# A minibinder against a Sphingomonas PemK-like toxin

A glutamate projects from a helix of the target, bringing a negative charge to a site lined largely with alanines, leucines and other nonpolar residues. The target is a PemK-like, MazF-like toxin of a type II toxin-antitoxin system from Sphingomonas, and the binder was a 63-residue helical miniprotein.

Target sequence: MEDEILRGDVVSAAIGSGFGGKPRPFIAVQSDRYPTDRVILVGCTSVIDAQFPFRPVLLPLPTNGLELRCQVMIDIPVSSYRSKISRRIGRLNASELAEIDSALLIVLGFADV

Starting binder: DKEEIKRLLEEAKELDRKNYADMEEQAEERIKVLREVVEENEDDPEKVINYLRGKIAILKLAQ

Computed backbone of the complex, before any changes:
């Protein structure tokens, strides 16, 4: 109960190879109806790279806890144990999450675009 | 192709305004990012067109 990371939460975690273990923001994208010991996350990068047209851009807001504008790497989902997540720093609003959802549908091949 | 980029940019801006209408300041900052990406990549128009088309597709689906 107390280890509740819900879909749309923005969390801080030190996940990913080659980064030296530095914490960075991730967005939880796993369904709340599928509560397992791991959670599917997508990471954020401060580099806005035009070669990735399907990576959403998020802006820093008090509600989402981001400190910098970022590009969401929805094409590189990772699975992490909930115990490796340092803390929840915020939550996406409905508009932000709708854009993440749409990007995921496209990149995973569920939307015909 | 400069005309195509201009058309796509205006469409993407309109969609950002619509999808983030309840957060006008956020919508305007998102539009600023769109312009910056176009400006930073003006030497590669095909990449800009691809990027804008991708943004439009996501924003239309998110409506």
């Amino acid at each position: 109960m107390e280890d509740e990371i819900l879909r749309g939460d923005v969390v801080s975690a030190a996940i990913g190879s080659g980064f030296g273990g530095k914490p960075r923001p991730f967005i939880a994208v796993q369904s709340d109806r599928y509560p397992t010991d791991r959670v599917i996350l997508v990471g954020c990068t401060s580099v806005i790279d035009a070669q990735f047209p399907f990576r959403p851009v998020l802006l820093p807001l008090p509600t989402n806890g981001l400190e910098l504008r970022c590009q969401v790497m929805i094409d590189i989902p990772v699975s992490s144990y909930r115990s490796k997540i340092s803390r929840r720093i915020g939550r996406l609003n409905a508009s932000e999450l709708a854009e993440i959802d749409s990007a995921l549908l496209i990149v995973l091949g569920f939307a015909d675009v | 192709d400069k005309e195509e980029i201009k058309r796509l940019l205006e469409e993407a801006k309109e969609l950002d305004r619509k999808n983030y209408a309840d957060m006008e300041e956020q919508a305007e900052e998102r539009i600023k990012v769109l312009r910056e990406v176009v400006e930073e990549n003006e030497d590669d128009p095909e990449k800009v067109i691809n990027y804008l088309r991708g943004k439009i597709a996501i924003l239309k689906l998110a409506q």

The structures were all predicted, and every verdict on binding was computed from them rather than measured. In each round, a script mutated the current lead, the best design up to that point.

## The second helix and the target's Arg69

The first round combined Glu29Phe, Leu59Val and Ala62Val, and computationally this binder bound far less favorably than the starting design. The new Phe29 lay against the target's Val57, Leu58, Leu59 and Arg69, where the glutamate had only grazed Leu59. The binder's position 59 remained marginal, while Val62 added contact with the target's Glu99 but lost the backbone hydrogen bond to Ser102. The binder's Asn19 also lost its backbone bond to the target's Ser95. The extra bulk may have unseated the helices, though no one mutation could be blamed.

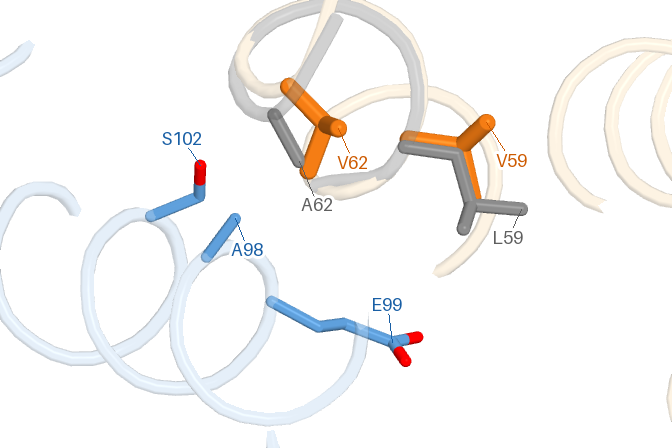
Ala62Val and Leu59Val beside the target's Ala98, Glu99 and Ser102, with old side chains in gray, new ones in orange and target residues in blue. In every panel, a dashed line is a polar contact in that particular model; the text counts only contacts that most of the models share.

Glu36Gln came next, and the result was a looser predicted binder than the current lead. Glu36 had formed a salt bridge with the target's Arg69, whereas glutamine offered only a hydrogen bond. Since the two side chains are nearly the same shape, the negative charge was probably what counted.

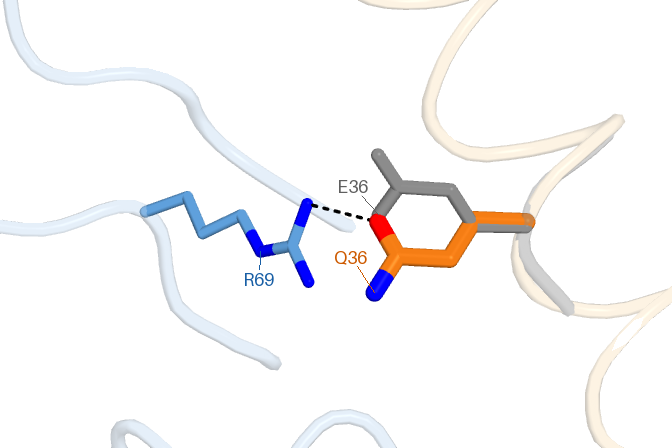
Glu36Gln with the target's Arg69.

## The loop around the target's Pro53

Tyr51Phe and Ile58Ala were tried together, and the model said they greatly weakened the interface. No reliable bound arrangement emerged. In the current lead, Tyr51 rested on the target's Ala50 and Pro53, and Ile58 fitted against Phe54, Glu99 and Ala103. Shrinking that isoleucine would plausibly leave a cavity, but its effect could not be separated from the loss of the tyrosine hydroxyl.

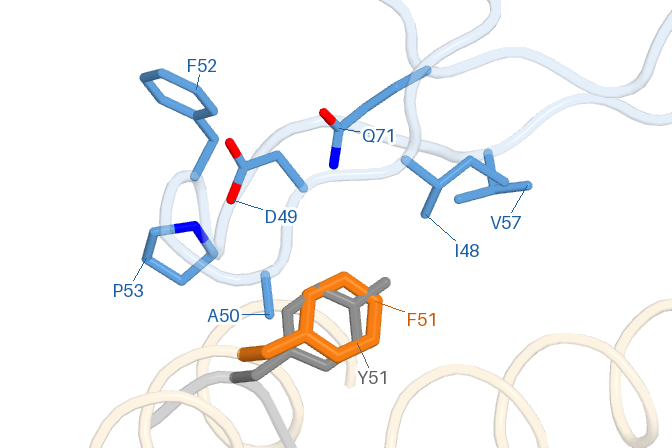
Tyr51Phe by the target loop containing Ala50, Phe52 and Pro53.

The Tyr51Trp substitution enhanced predicted affinity, and this design became the current lead. Tryptophan covered the same target residues, Ala50 and Pro53, perhaps more fully, since a broad aromatic face sits well on a proline ring. Elsewhere, the binder's Tyr20 gained a hydrogen bond to the target's Ser95 backbone, Gln26 gained one to Glu96, and Lys47 reached Gln51.

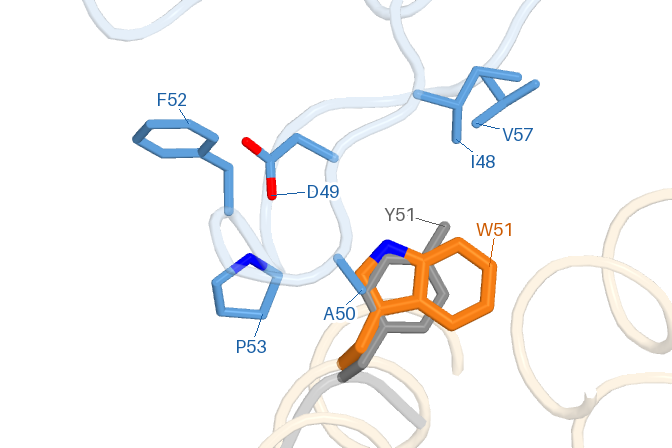
Tyr51Trp beside the target's Ala50, Phe52 and Pro53.

## Around the target's Glu99

With Arg30Glu, Glu36Lys and Lys47Leu, the modelled hold on the target loosened sharply. Arg30 had paired with the target's Glu99 and donated a hydrogen bond to the Val57 backbone. Glu30 did neither, and put a negative charge next to Glu99. Lys36 likewise faced the target's Arg69 with a matching charge, while Leu47 kept the lysine's contacts with Ala50 and Gln51. Turning attraction into repulsion at both ends of the helix was the likeliest explanation.

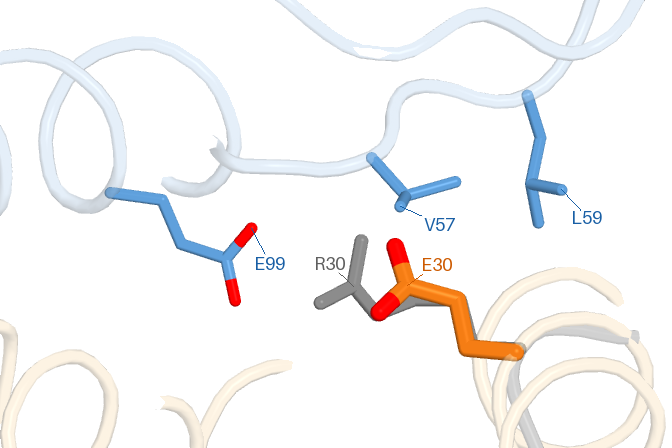
Arg30Glu with the target's Val57, Leu59 and Glu99.

The binder carrying Tyr20Arg, Arg30Lys and Asn50Gly was computed to bind much less favorably than the current lead, and could not be placed on the target with confidence. Tyr20 had lain over the target's Ser95 and Glu96 and hydrogen-bonded to Glu99, Arg30 had supplied the salt bridge, and Asn50 had only brushed Pro53. Losing the aromatic ring or putting a flexible glycine into the third helix might each have hurt, but this round could not apportion the damage.

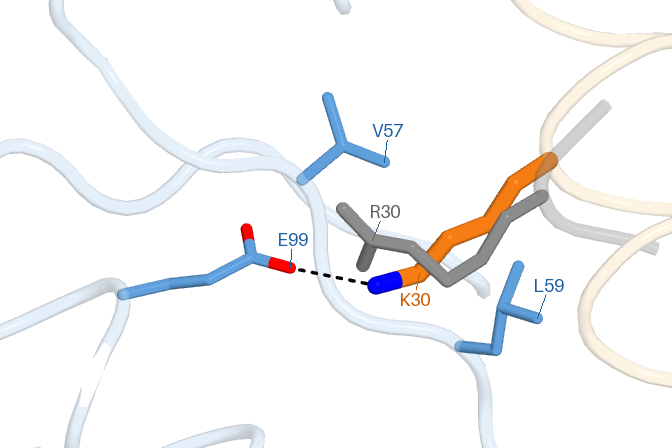
Arg30Lys near the target's Val57, Leu59 and Glu99.

The next round tested Glu29Asn with Leu59Val and gave a far looser predicted binder, again without a dependable pose. The original residues had scarcely reached the target, position 29 near its Leu59 and position 59 near its Glu99, so contacts did not explain the drop. Asparagine and valine both favor helices less than the residues they replaced, so the binder's own fold may have suffered.

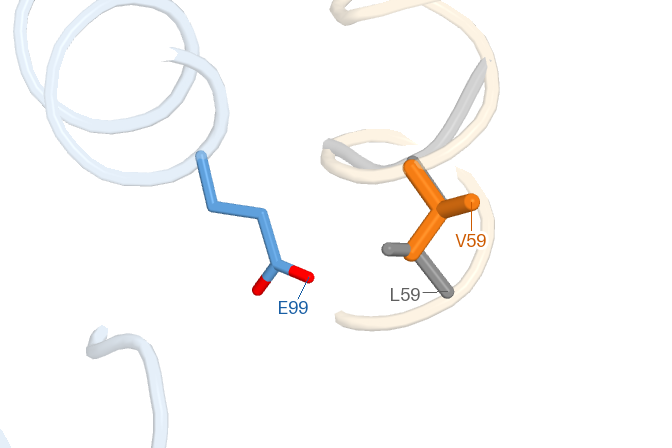
The binder's Leu59Val beside the target's Glu99.

For Gln26Val with Arg30Lys, the model indicated a stronger interface, and both mutations entered the current lead. Val26 exchanged the hydrogen bond to the target's Glu96 for nonpolar contact with its Leu61, which the binder's Met23 no longer touched. Lys30 reproduced the arginine's interactions with the target's Val57, Leu59 and Glu99, and the binder's Lys55 gained a hydrogen bond to the Pro53 backbone. Neither mutation could be credited alone, but lysine was evidently acceptable at position 30, casting suspicion on its companions in the earlier triple mutant.

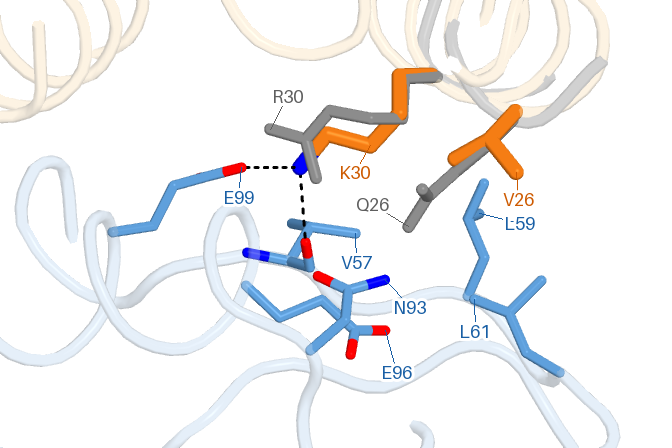
Arg30Lys and Gln26Val with the target's Val57, Leu59, Leu61, Glu96 and Glu99.

## Along the third helix

The Glu29Ile, Val33Ile and Leu61Phe substitutions together reduced predicted affinity greatly. Ile29 settled on the target's Leu59, and Ile33 stayed on Arg69. The binder's Leu61 had nestled among the target's Ser102, Leu105 and Ile106, but phenylalanine left Ile106 and reached Ala111 instead. Val26 slid from the target's Leu61 to its Leu59, and Lys55 lost the bond to Pro53. This suggested that the larger side chains had shifted an already close fit.

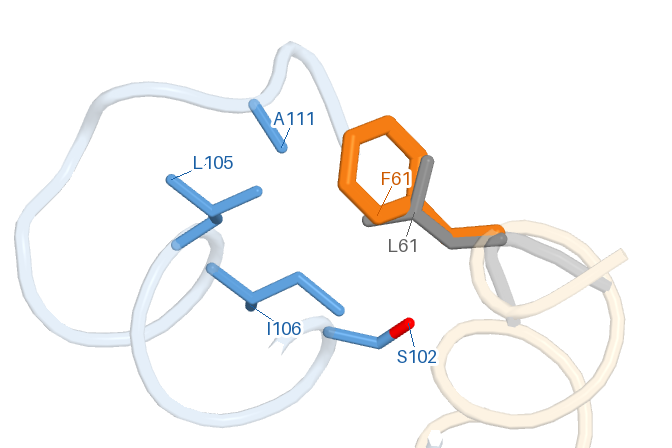
The binder's Leu61Phe among the target's Ser102, Leu105, Ile106 and Ala111.

With Glu29Gly, Trp51Tyr and Lys55Gln, the computed hold tightened, and all three were carried forward. Gly29 remained barely in touch with the target's Leu59, and the restored Tyr51 still covered Ala50 and Pro53. Gln55 kept the lysine's hydrogen bonds to the target's Pro53 and Arg55 backbone and added a main-chain bond to Pro53. The binder's Val33 also reached the target's Val57, and Ala62 reached Glu99. Closer seating was a plausible reason for the gain, though no single mutation was isolated and tryptophan had earlier beaten tyrosine on its own.

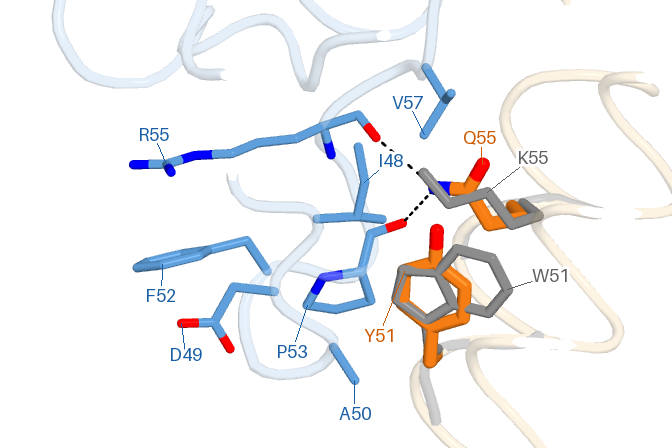
Trp51Tyr and Lys55Gln along the target's Ala50, Phe52, Pro53 and Arg55.

## The center and margins of the site

Computationally, the Lys30Val binder compared unfavorably with the current lead. Valine kept contact with the target's Leu59 but could make neither the Glu99 salt bridge nor the hydrogen bond to the Val57 backbone. A new bond from the binder's Asn19 to Glu99 apparently did not compensate.

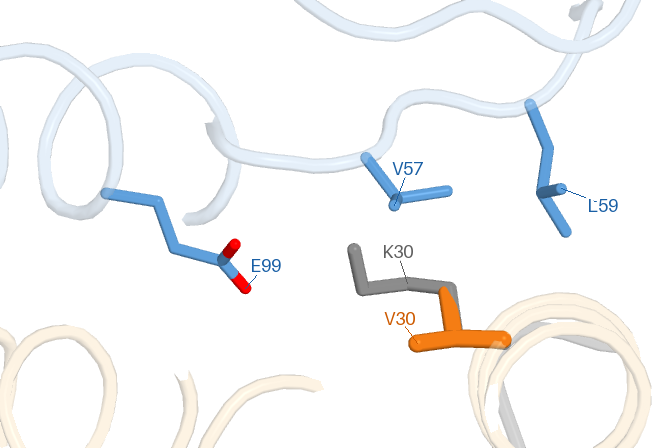
Lys30Val with the target's Val57, Leu59 and Glu99.

Val37Trp, Asn50Glu and Ala57Leu yielded a much looser binder in the prediction. All three positions had been at the fringe of the interface. Trp37 now lay on the target's Ile48 and Ala50 and hydrogen-bonded to the Ile48 backbone, Leu57 pressed on Phe54 and Ile106, and Glu50 stayed peripheral. However, the binder's Glu36 lost its salt bridge to Arg69, Val33 left the target's Val57, and Leu61 left its Leu105. The new contacts seemed to have come at the expense of established ones.

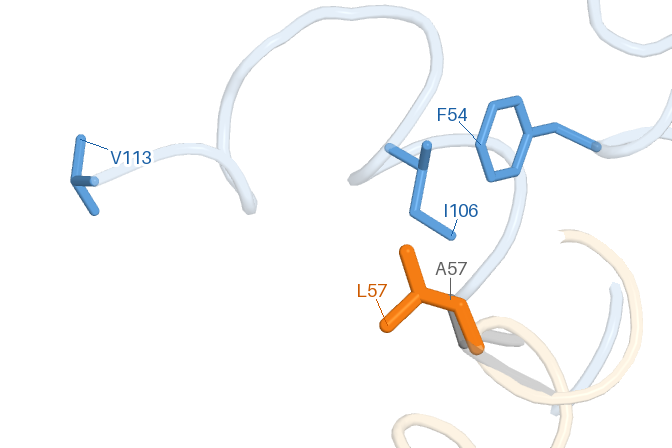
The binder's Ala57Leu beside the target's Phe54, Ile106 and Val113.

The model said Met23Asp left the interface about as strong as before, and the current lead was retained. Met23, in a binder loop, had by then come to rest on the target's Asn93, whereas aspartate found no consistent partner. That contact presumably contributed little.

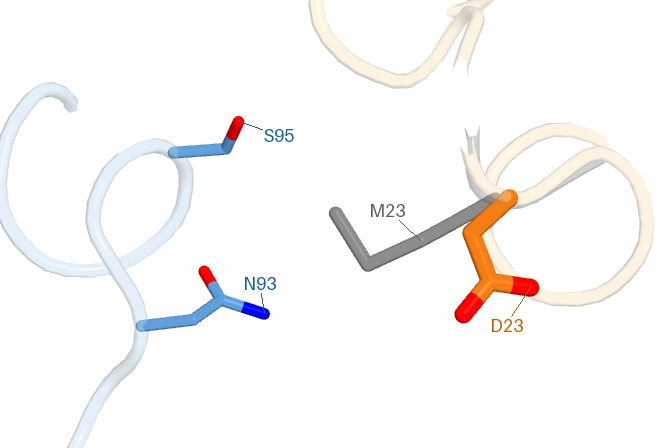
Met23Asp near the target's Asn93 and Ser95.

The combination of Gly29Phe, Lys47Phe and Ala57Pro cut predicted affinity severely. Phe29 made fuller contact with the target's Leu59, Phe47 extended from Ala50 to Gln51, and Pro57 met Val113, which alanine had only skimmed. These gains did not explain the result. Proline lacks the amide hydrogen needed within a helix and may have distorted the third one, although phenylalanine at position 29 had also featured in the poor first round.

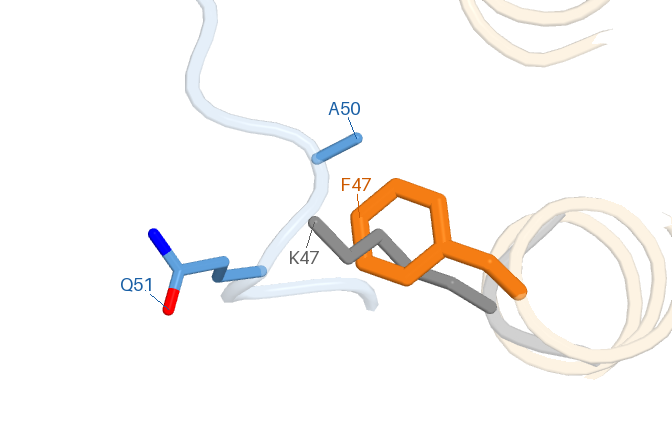
Lys47Phe beside the target's Ala50 and Gln51.

## The target helix from Ser95 to Ser102

With Lys30Ala, the predicted hold on the target loosened. Alanine gave up the salt bridge to the target's Glu99 and the bond to the Val57 backbone, and hardly reached Leu59. Valine had preserved that nonpolar contact and also fallen short, so the lysine's charged tip was probably its main contribution.

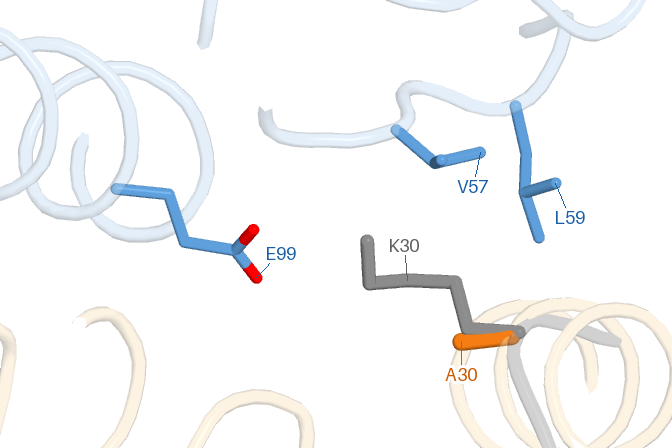
Lys30Ala with the target's Val57, Leu59 and Glu99.

The binder carrying Tyr20Phe, Asn50Phe and Ala62Asp was computed to bind far less favorably than the current lead. Phe20 stayed on the target's Ser95 but lost both the tyrosine's hydrogen bond and its packing with Glu99. Phe50 gained contact with Pro53. Asp62 kept Ala98 and the backbone bond to Ser102 but left Glu99, and the binder's Asn19 lost its bond to Ser95. Removing a donor and adding an acid near the target's glutamate may both have contributed.

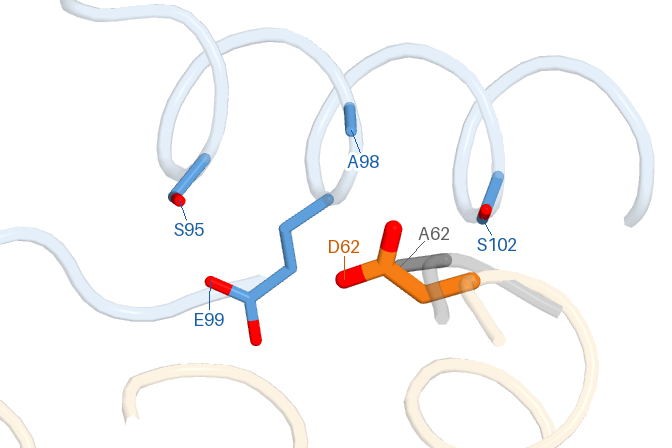
Ala62Asp with the target's Ser95, Ala98, Glu99 and Ser102.

## What the target asks of a binder

The best design came from the tenth round and differed from the start by Gln26Val, Glu29Gly, Arg30Lys and Lys55Gln. It was predicted to bind far better than the starting design, with a confidently modelled interface.

Final binder: DKEEIKRLLEEAKELDRKNYADMEEVAEGKIKVLREVVEENEDDPEKVINYLRGQIAILKLAQ

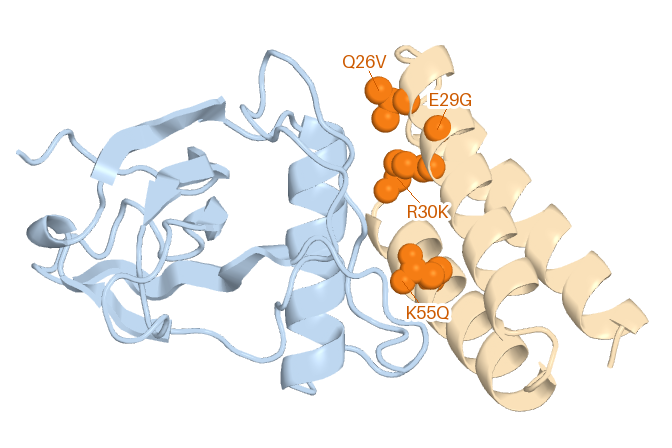
The final complex, with the target in pale blue, the binder in pale orange and side chains that differ from the start as orange spheres.

The predictions most clearly favored complementary charges along the binder's second helix: lysine or arginine at position 30 for the target's Glu99 and Val57 backbone, and glutamate at 36 for its Arg69. They also favored tyrosine or tryptophan at 51 over the target's Ala50 and Pro53.

On less direct evidence, from combined mutations, they favored tyrosine at 20 to bond with Glu99, valine at 26 against the target's Leu61, and glutamine at 55 along the Pro53 and Arg55 backbone. Isoleucine at 58 and leucine at 61 suited the nonpolar surface around the target's Phe54, Ala103, Leu105 and Ile106, and the best design had small residues at 29, 57 and 62. Position 23 appeared forgiving.

The predictions argued against neutralizing or reversing the charges at 30 and 36 and, more tentatively, against valine at 59, proline in the third helix and bulky residues at the margins, where added contacts repeatedly accompanied weaker computed binding.